A nanobody against the small subunit of an electron transfer flavoprotein

The target is the small subunit of a bacterial electron transfer flavoprotein, a carrier that passes electrons between enzymes. The site spans helices and neighbouring loops, and mixes charged with nonpolar side chains.

Target sequence: MHIVVCIKQVPATLDVRVDPVTHNLIREGTESVINSFDENALEEALRLKEQLGGKVSVISMGPPQVKEALRKALAMGADEAFLLCDRALGGADTLATAYTLAQGIRRLAPFDLVLCGRHAVDADTGQVGPELAERLNLPQATLVKKLECDGKTVVAWRECEEGTAVWEVPLPAVVTVDKEINTPRYPSPLGIMRAAKKPLAVWTAKDLAVEEDQIGLKGSPTRVLRLFSPQRTSHVEILPGKPEEAAATLVAKLRELKVLQA

Starting nanobody: QVQLVESGGGLVQVGGSLRLSCVVSGSIFSNSLIGWYRQAPGKRREMVADILFNDSPNYAGSVKGRFTISRDNAKKTSYLQMNNVKPEDTGVYYCRLNNGGPYWGQGTQVTVSS

In silico complex, binder last:
Amino acid sequence: MHIVVCIKQVPATLDVRVDPVTHNLIREGTESVINSFDENALEEALRLKEQLGGKVSVISMGPPQVKEALRKALAMGADEAFLLCDRALGGADTLATAYTLAQGIRRLAPFDLVLCGRHAVDADTGQVGPELAERLNLPQATLVKKLECDGKTVVAWRECEEGTAVWEVPLPAVVTVDKEINTPRYPSPLGIMRAAKKPLAVWTAKDLAVEEDQIGLKGSPTRVLRLFSPQRTSHVEILPGKPEEAAATLVAKLRELKVLQA
Amino acid sequence: QVQLVESGGGLVQVGGSLRLSCVVSGSIFSNSLIGWYRQAPGKRREMVADILFNDSPNYAGSVKGRFTISRDNAKKTSYLQMNNVKPEDTGVYYCRLNNGGPYWGQGTQVTVSS
């Protein structure tokens, strides 16, 4: 059983800075932690490994500082880590991030399961898991609060408005988990010592065989034009006009922001 | 022992077509990534295309639209269909299997002439 876990390092604070030249977020000099939902994905992978045996690989995209988050994942019990690190990857939105991760995950074949957390902490649009499943052309399950696996299929309990939906999904698959699925473990002292000896590889854009038009800022349909702290300002857009006109404007804006999908 | 054997290389005219084959033995193939790389004289080896176990292909920009990668899991074989070849496609073509480590074939020469 080979499980791949996507880890995103996020700033510990919401007060981030913007590079005045590139308009990219400046993440250097900001404390970084593993995205809280990605910790749930990792914990679920570790539990499945304890039940079924096999290997847990963690993969992340980011600057060299992301190695700290990957070492924490190794200390929790992951077997190997991969960092996708190249200046060409910088400034990526959700779509470019999912493409880049998909190119990395392809190189980890054979694999049986890809686990992702939700991206609720640093963005409220788009999710890497669903985009990754599309890029890999794999079946998926989202909103997963409970997961069982027998090595051939996963059974996923999904949170719905009307109750719990239970899906059976054949492996290989992508599963996006919610925080209710488990409580992540802390690294043990032995796990921390072992993590220093576990492999951590750094892959560049060339190693990934990526198309430049689909990575980083160049691969991002959305761009940050202006960023401000929610603690200092808020942005509310009032859509004028009759209900029919306001609805049409809203739909157009949601499509522009990649919120609406087919 | 894992073995990868390329075949189908040779001389081809500019604008012509050629089909390369890579047969894998000694490894589980059906859950793997298999790909094609090439090396021109005096240059580094570069990725041309790869294809995931579910037939999901990936191409280098220089060959997209001209080359087609495929796989047959029952025959443990990958194919590279090279159409509309150009002089810059000349080189030694290697297949690569990801399953427990990278495994490489010994290569097949492709020469594009005018």

Numbering is sequential along each chain and follows no antibody scheme. Every substitution is made in the binder, on the running best. All interfaces here are modelled, and all effects on binding are predicted from them rather than measured.

Round 1. Tyr59→Asn replaces a CDR2 residue that only grazes target Glu211. Predicted association is on par with the running best, so the starting design stays. Asn59 is just as peripheral, which suggests the ring contributes little. Binder Asn98 gains a hydrogen bond to the target Ala109 backbone, without evident benefit.

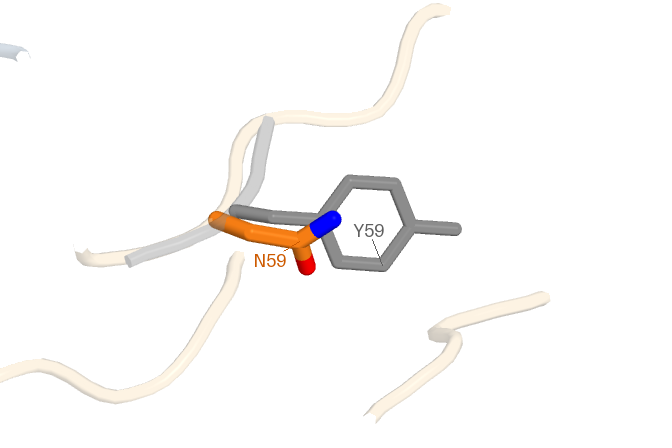
Tyr59→Asn, with no target residue near enough to draw; close-ups show old side chains in gray, new ones in orange and target residues in blue. Dashes in these pictures mark polar contacts in a single prediction; the text goes by what most predictions agree on, which may be fewer bonds.

Round 2. Ser32→Ile/Asn98→Ile changes a CDR1 serine that brushes target Ala109 and a CDR3 asparagine that hydrogen-bonds to the target Arg107 backbone. Predicted affinity sinks far below the running best. The pose shifts: Ile32 has no stable contact, Ile98 hardly reaches Arg107, and binder Lys64 loses its salt bridge to target Glu211. Neither substitution can be blamed alone.

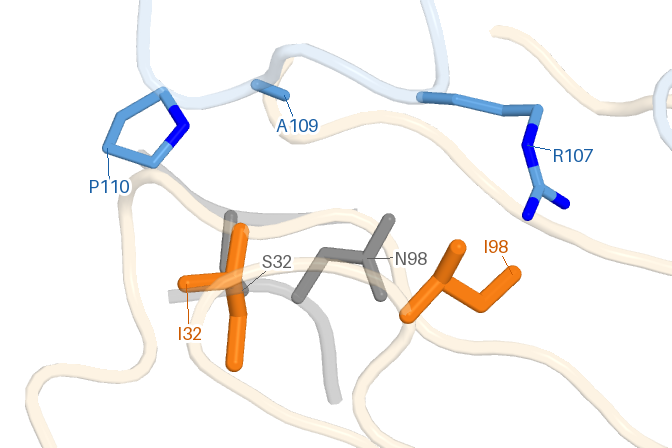
Ser32→Ile/Asn98→Ile with target Arg107, Ala109 and Pro110.

Round 3. Ser56→Asn alters a CDR2 residue that hydrogen-bonds to target Arg106 through both backbone and side chain. The model says the interface strengthens, and this becomes the running best. Asn56 keeps the backbone bond and now also bonds to the backbone of target Arg135 and Leu136. The longer amide probably reaches groups that a hydroxyl cannot.

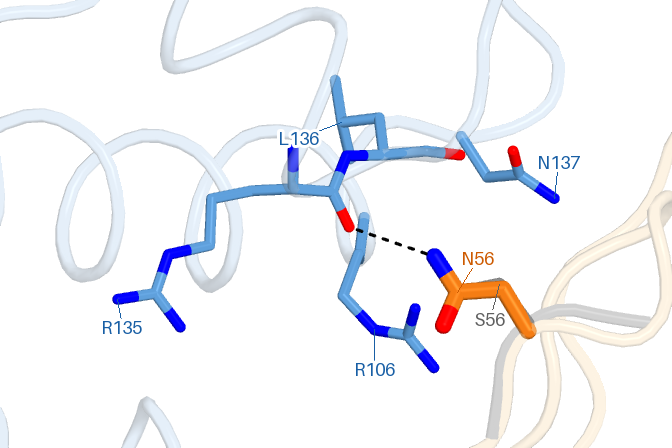
Ser56→Asn with target Arg106, Arg135, Leu136 and Asn137.

Round 4. Pro102→Asp changes a CDR3 residue with no lasting target contact. The prediction places it far below the running best, and no reliable pose emerges. The contacts do not explain this result.

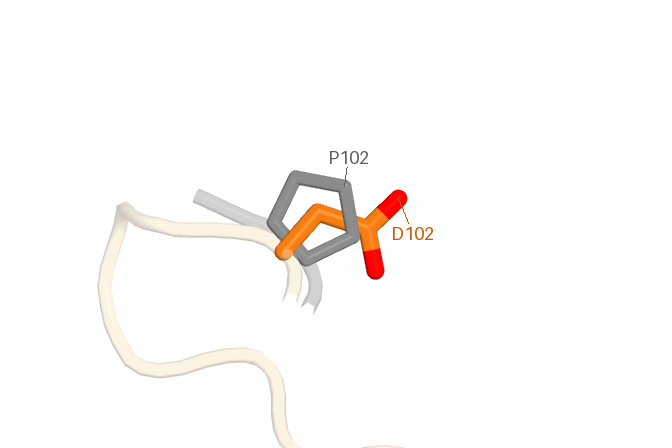
Pro102→Asp laid onto the earlier pose, with no target residue near enough to draw.

Round 5. Leu33→Val/Leu52→Val shortens leucines in CDR1 and CDR2 that both rest against target Arg106. Predicted affinity is severely compromised, and the binder cannot be placed with confidence. Valine may be too short to cover the arginine's nonpolar stem, though this pair does not tell us which position matters.

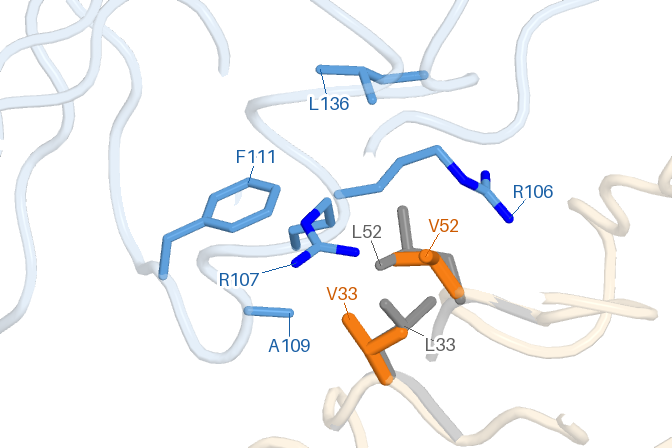
Leu33→Val/Leu52→Val laid onto the earlier pose, with target Arg106, Arg107, Ala109, Phe111 and Leu136.

Round 6. Asn54→Arg replaces a CDR2 amide that hydrogen-bonds to the backbone of target Leu136 and Asn137. The substitution is predicted to disfavor binding. Arg54 finds no steady partner, and binder Asn31 and Asn99 leave target Pro110, although binder Asn56 adds a bond to target Arg106. Arginine is probably too long to meet the backbone groups that asparagine uses.

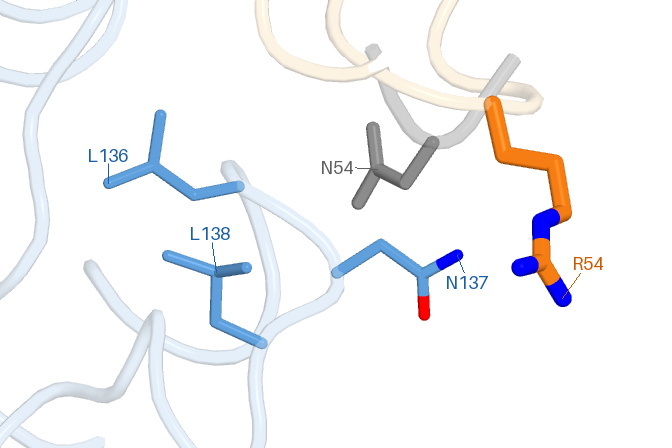
Asn54→Arg with target Leu136, Asn137 and Leu138.

Round 7. Leu33→Val now comes alone, trimming the CDR1 side chain that lies on target Arg106. Predicted association is strongly disfavored relative to the running best, again without a dependable pose. This substitution is thus enough for a loss like that of round 5, perhaps through valine's shorter reach. The effect of Leu52→Val alone remains unknown.

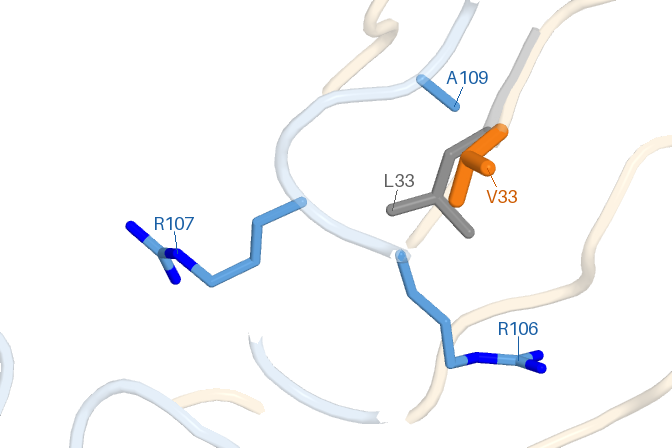
Leu33→Val with target Arg106, Arg107 and Ala109.

Round 8. Ile51→Lys/Asn98→Leu changes a CDR2 residue that skims target Arg106 and the asparagine bonded to the target Arg107 backbone. Expected affinity falls far below the running best, and the model settles on no convincing pose. Position 51 usually faces into a nanobody's fold, where a charge could be disruptive, but the two effects are not separated here.

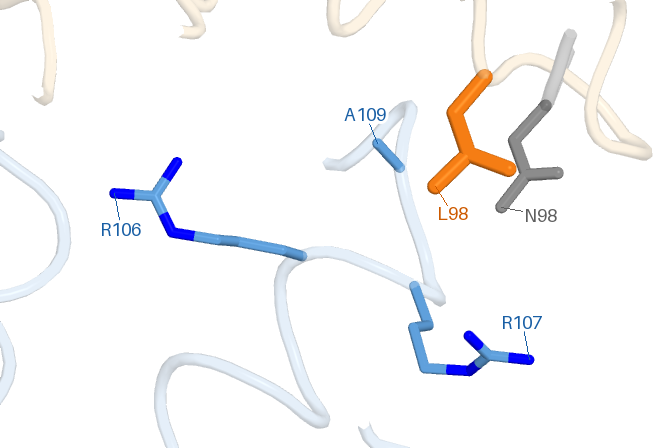
Asn98→Leu with target Arg106, Arg107 and Ala109.

Round 9. Leu52→Phe puts a ring where leucine leans on target Arg106. The modelled interface weakens greatly. Phe52 lies against target Ala109 and Phe111 instead, while binder Phe53 loses Phe111. Binder Asn31 moves from target Pro110 to Pro172, and binder Asn99 also leaves Pro110. The adjacent rings probably compete for the same surface.

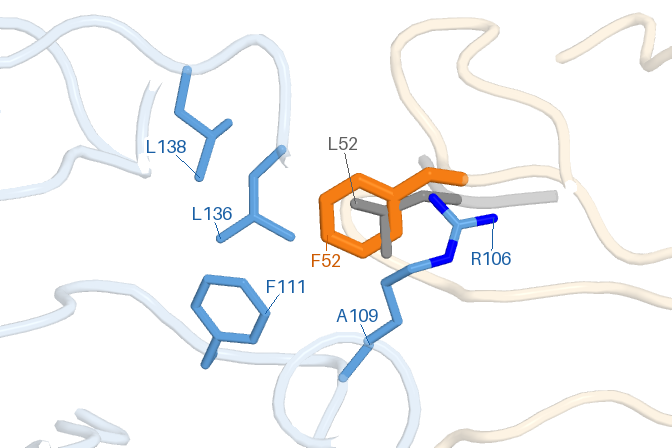
Leu52→Phe with target Arg106, Ala109, Phe111, Leu136 and Leu138.

Round 10. Leu33→Met/Asp50→Glu lengthens a leucine that lies on target Arg106 and the CDR2 aspartate salt-bridged to it. The computed ranking is far below the running best. The binder docks differently, with Met33 on target Trp203 and Glu50 paired with target Arg107. Preserving chemical class while changing length seems insufficient at one or both positions.

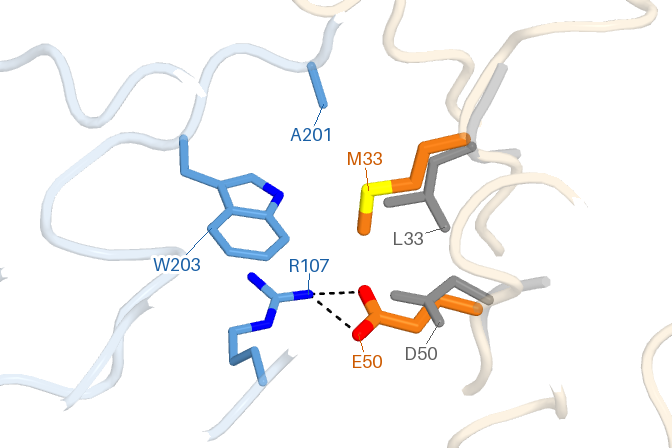
Leu33→Met/Asp50→Glu, the old binder laid onto the new pose, with target Arg107, Ala201 and Trp203.

Round 11. Phe53→Tyr adds a hydroxyl to the CDR2 ring nestled among target Ala109, Phe111, Leu138 and Pro172. Predicted affinity is heavily compromised. Tyr53 keeps only Pro172, and binder Leu52 comes off target Arg106. This nonpolar patch likely lacks room or a hydrogen-bond partner for the hydroxyl.

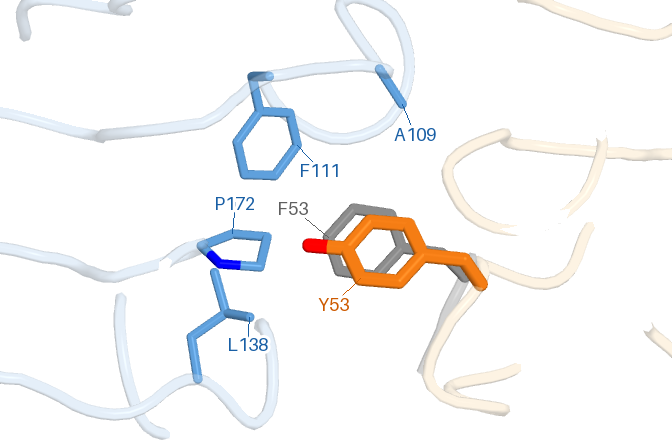
Phe53→Tyr with target Ala109, Phe111, Leu138 and Pro172.

Round 12. Asn54→Leu swaps the amide bonded to the backbone of target Leu136 and Asn137 for a hydrocarbon of similar size. In the model, this strongly disfavors binding. Leu54 holds no contact, and binder Asn31 loses target Pro110. New contacts from binder Leu52, Asn56 and Asn98 to target Phe111, Arg106 and Ala109, respectively, do not compensate. With round 6, this suggests position 54 needs to be both short and polar.

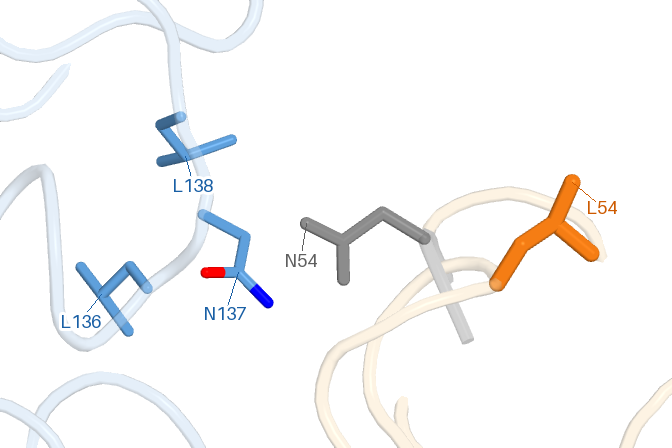
Asn54→Leu with target Leu136, Asn137 and Leu138.

Round 13. Asn98→Ile/Pro102→Asp replaces the amide bonded to the target Arg107 backbone and a proline without steady target contact. Predicted association is favored over the running best, and both substitutions carry forward alongside Asn56. Ile98 lies against Arg107, and binder Gly100 forms a backbone-to-backbone hydrogen bond with target Ala109. Binder Leu52 gains target Phe111 and binder Asn56 gains target Asn137, while binder Asn99 releases target Pro110. Asp102 still has no stable partner. Since it fares badly alone in round 4, as does Ile98 alongside Ile32 in round 2, the pair may reshape CDR3 together. The value of a substitution can depend on its neighbours.

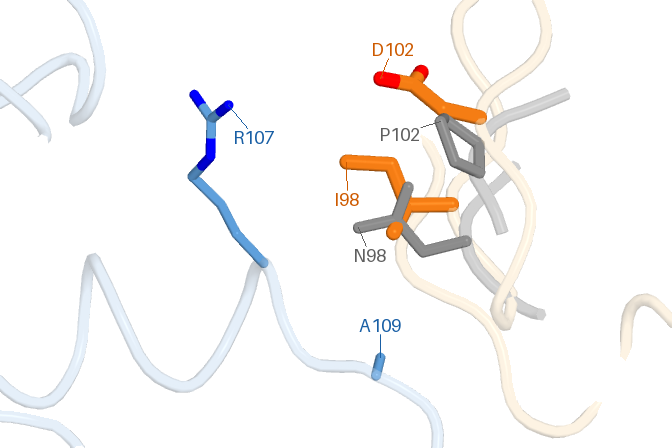
Asn98→Ile/Pro102→Asp with target Arg107 and Ala109.

Round 14. Asp50→Phe exchanges the carboxylate paired with target Arg106 for an aromatic ring. Computed affinity drops far below the running best, with no trustworthy pose. The likely cause is the lost salt bridge, the added bulk, or both.

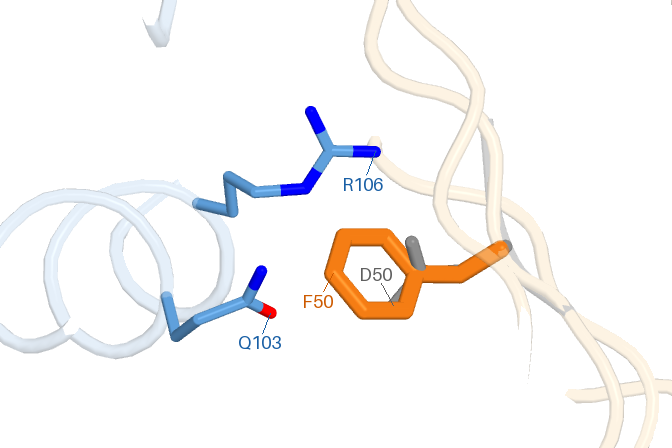
Asp50→Phe laid onto the earlier pose, with target Gln103 and Arg106.

Round 15. Leu52→Ser/Phe53→Leu changes the leucine on target Arg106 and Phe111 and the ring on target Ala109, Phe111 and Pro172. The model says the interface weakens sharply. The binder adopts another pose, with Ser52 hydrogen-bonded to target Asp207 and Leu53 against target Lys206 and Ala209. Together, the smaller side chains probably offer too little nonpolar surface to hold the original patch.

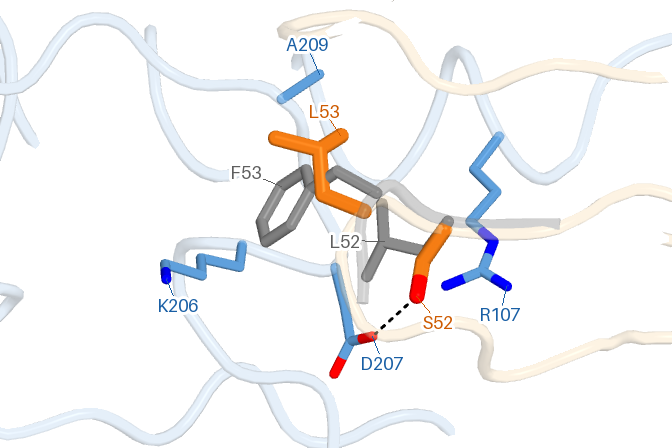
Leu52→Ser/Phe53→Leu, the old binder laid onto the new pose, with target Arg107, Lys206, Asp207 and Ala209.

Round 16. Asp50→Glu/Phe53→Pro alters the salt-bridge partner of target Arg106 and the ring on target Ala109, Phe111 and Pro172. The prediction puts it far below the running best. Glu50 pairs with both target Arg106 and Arg107, but Pro53 makes no lasting contact and binder Leu33 loses Arg107. The extra salt bridge apparently cannot replace the lost packing, though neither substitution is isolated.

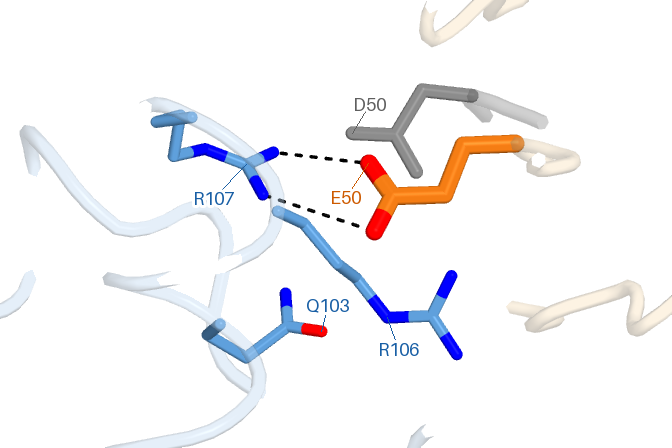
Asp50→Glu with target Gln103, Arg106 and Arg107.

Round 17. Leu52→Phe returns on the newer running best, where leucine touches both target Arg106 and Phe111. Predicted affinity is greatly compromised. Phe52 keeps those contacts, but binder Phe53 loses target Ala109 and Phe111. Target Glu211 trades a hydrogen bond with binder Gly61 for a salt bridge with binder Lys64. As in round 9, the new ring probably crowds Phe53 out.

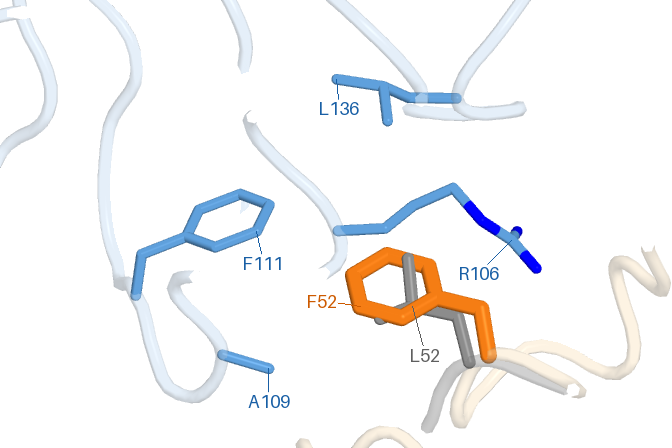
Leu52→Phe with target Arg106, Ala109, Phe111 and Leu136.

The best design overall comes from round 13 and carries Ser56→Asn/Asn98→Ile/Pro102→Asp. It is predicted to bind far better than the start, and its interface is modelled with confidence.

Final nanobody: QVQLVESGGGLVQVGGSLRLSCVVSGSIFSNSLIGWYRQAPGKRREMVADILFNDNPNYAGSVKGRFTISRDNAKKTSYLQMNNVKPEDTGVYYCRLINGGDYWGQGTQVTVSS

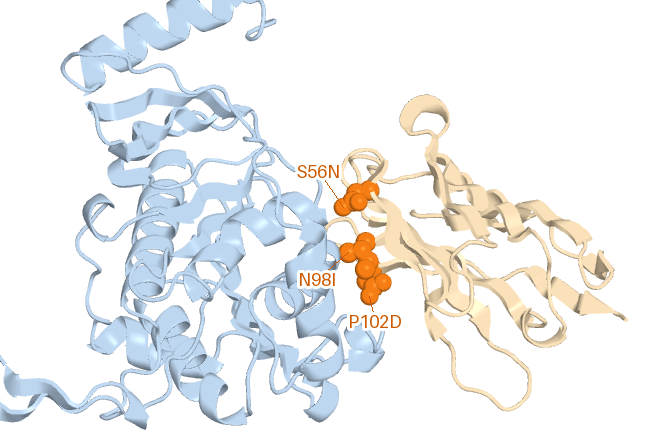
The final complex, with the target in pale blue, the binder in pale orange and side chains that differ from the start as orange spheres.

The predictions favor a binder that surrounds target Arg106, with Asp50 meeting its charge and Leu33 and Leu52 lying against it. They favor phenylalanine at binder position 53 for the nonpolar patch of target Ala109, Phe111 and Pro172, and short amides at 54 and 56 for the target backbone from Arg135 to Asn137. In CDR3, Ile98 against target Arg107 is favored, but that gain is seen only together with Asp102.

The same predictions argue against valine at binder position 33, phenylalanine at 50 or 52, a hydroxyl on the ring at 53, a long or nonpolar side chain at 54, and Asp102 on its own. At this site, even a conservative substitution can be costly when it changes a side chain's reach or crowds a neighbour.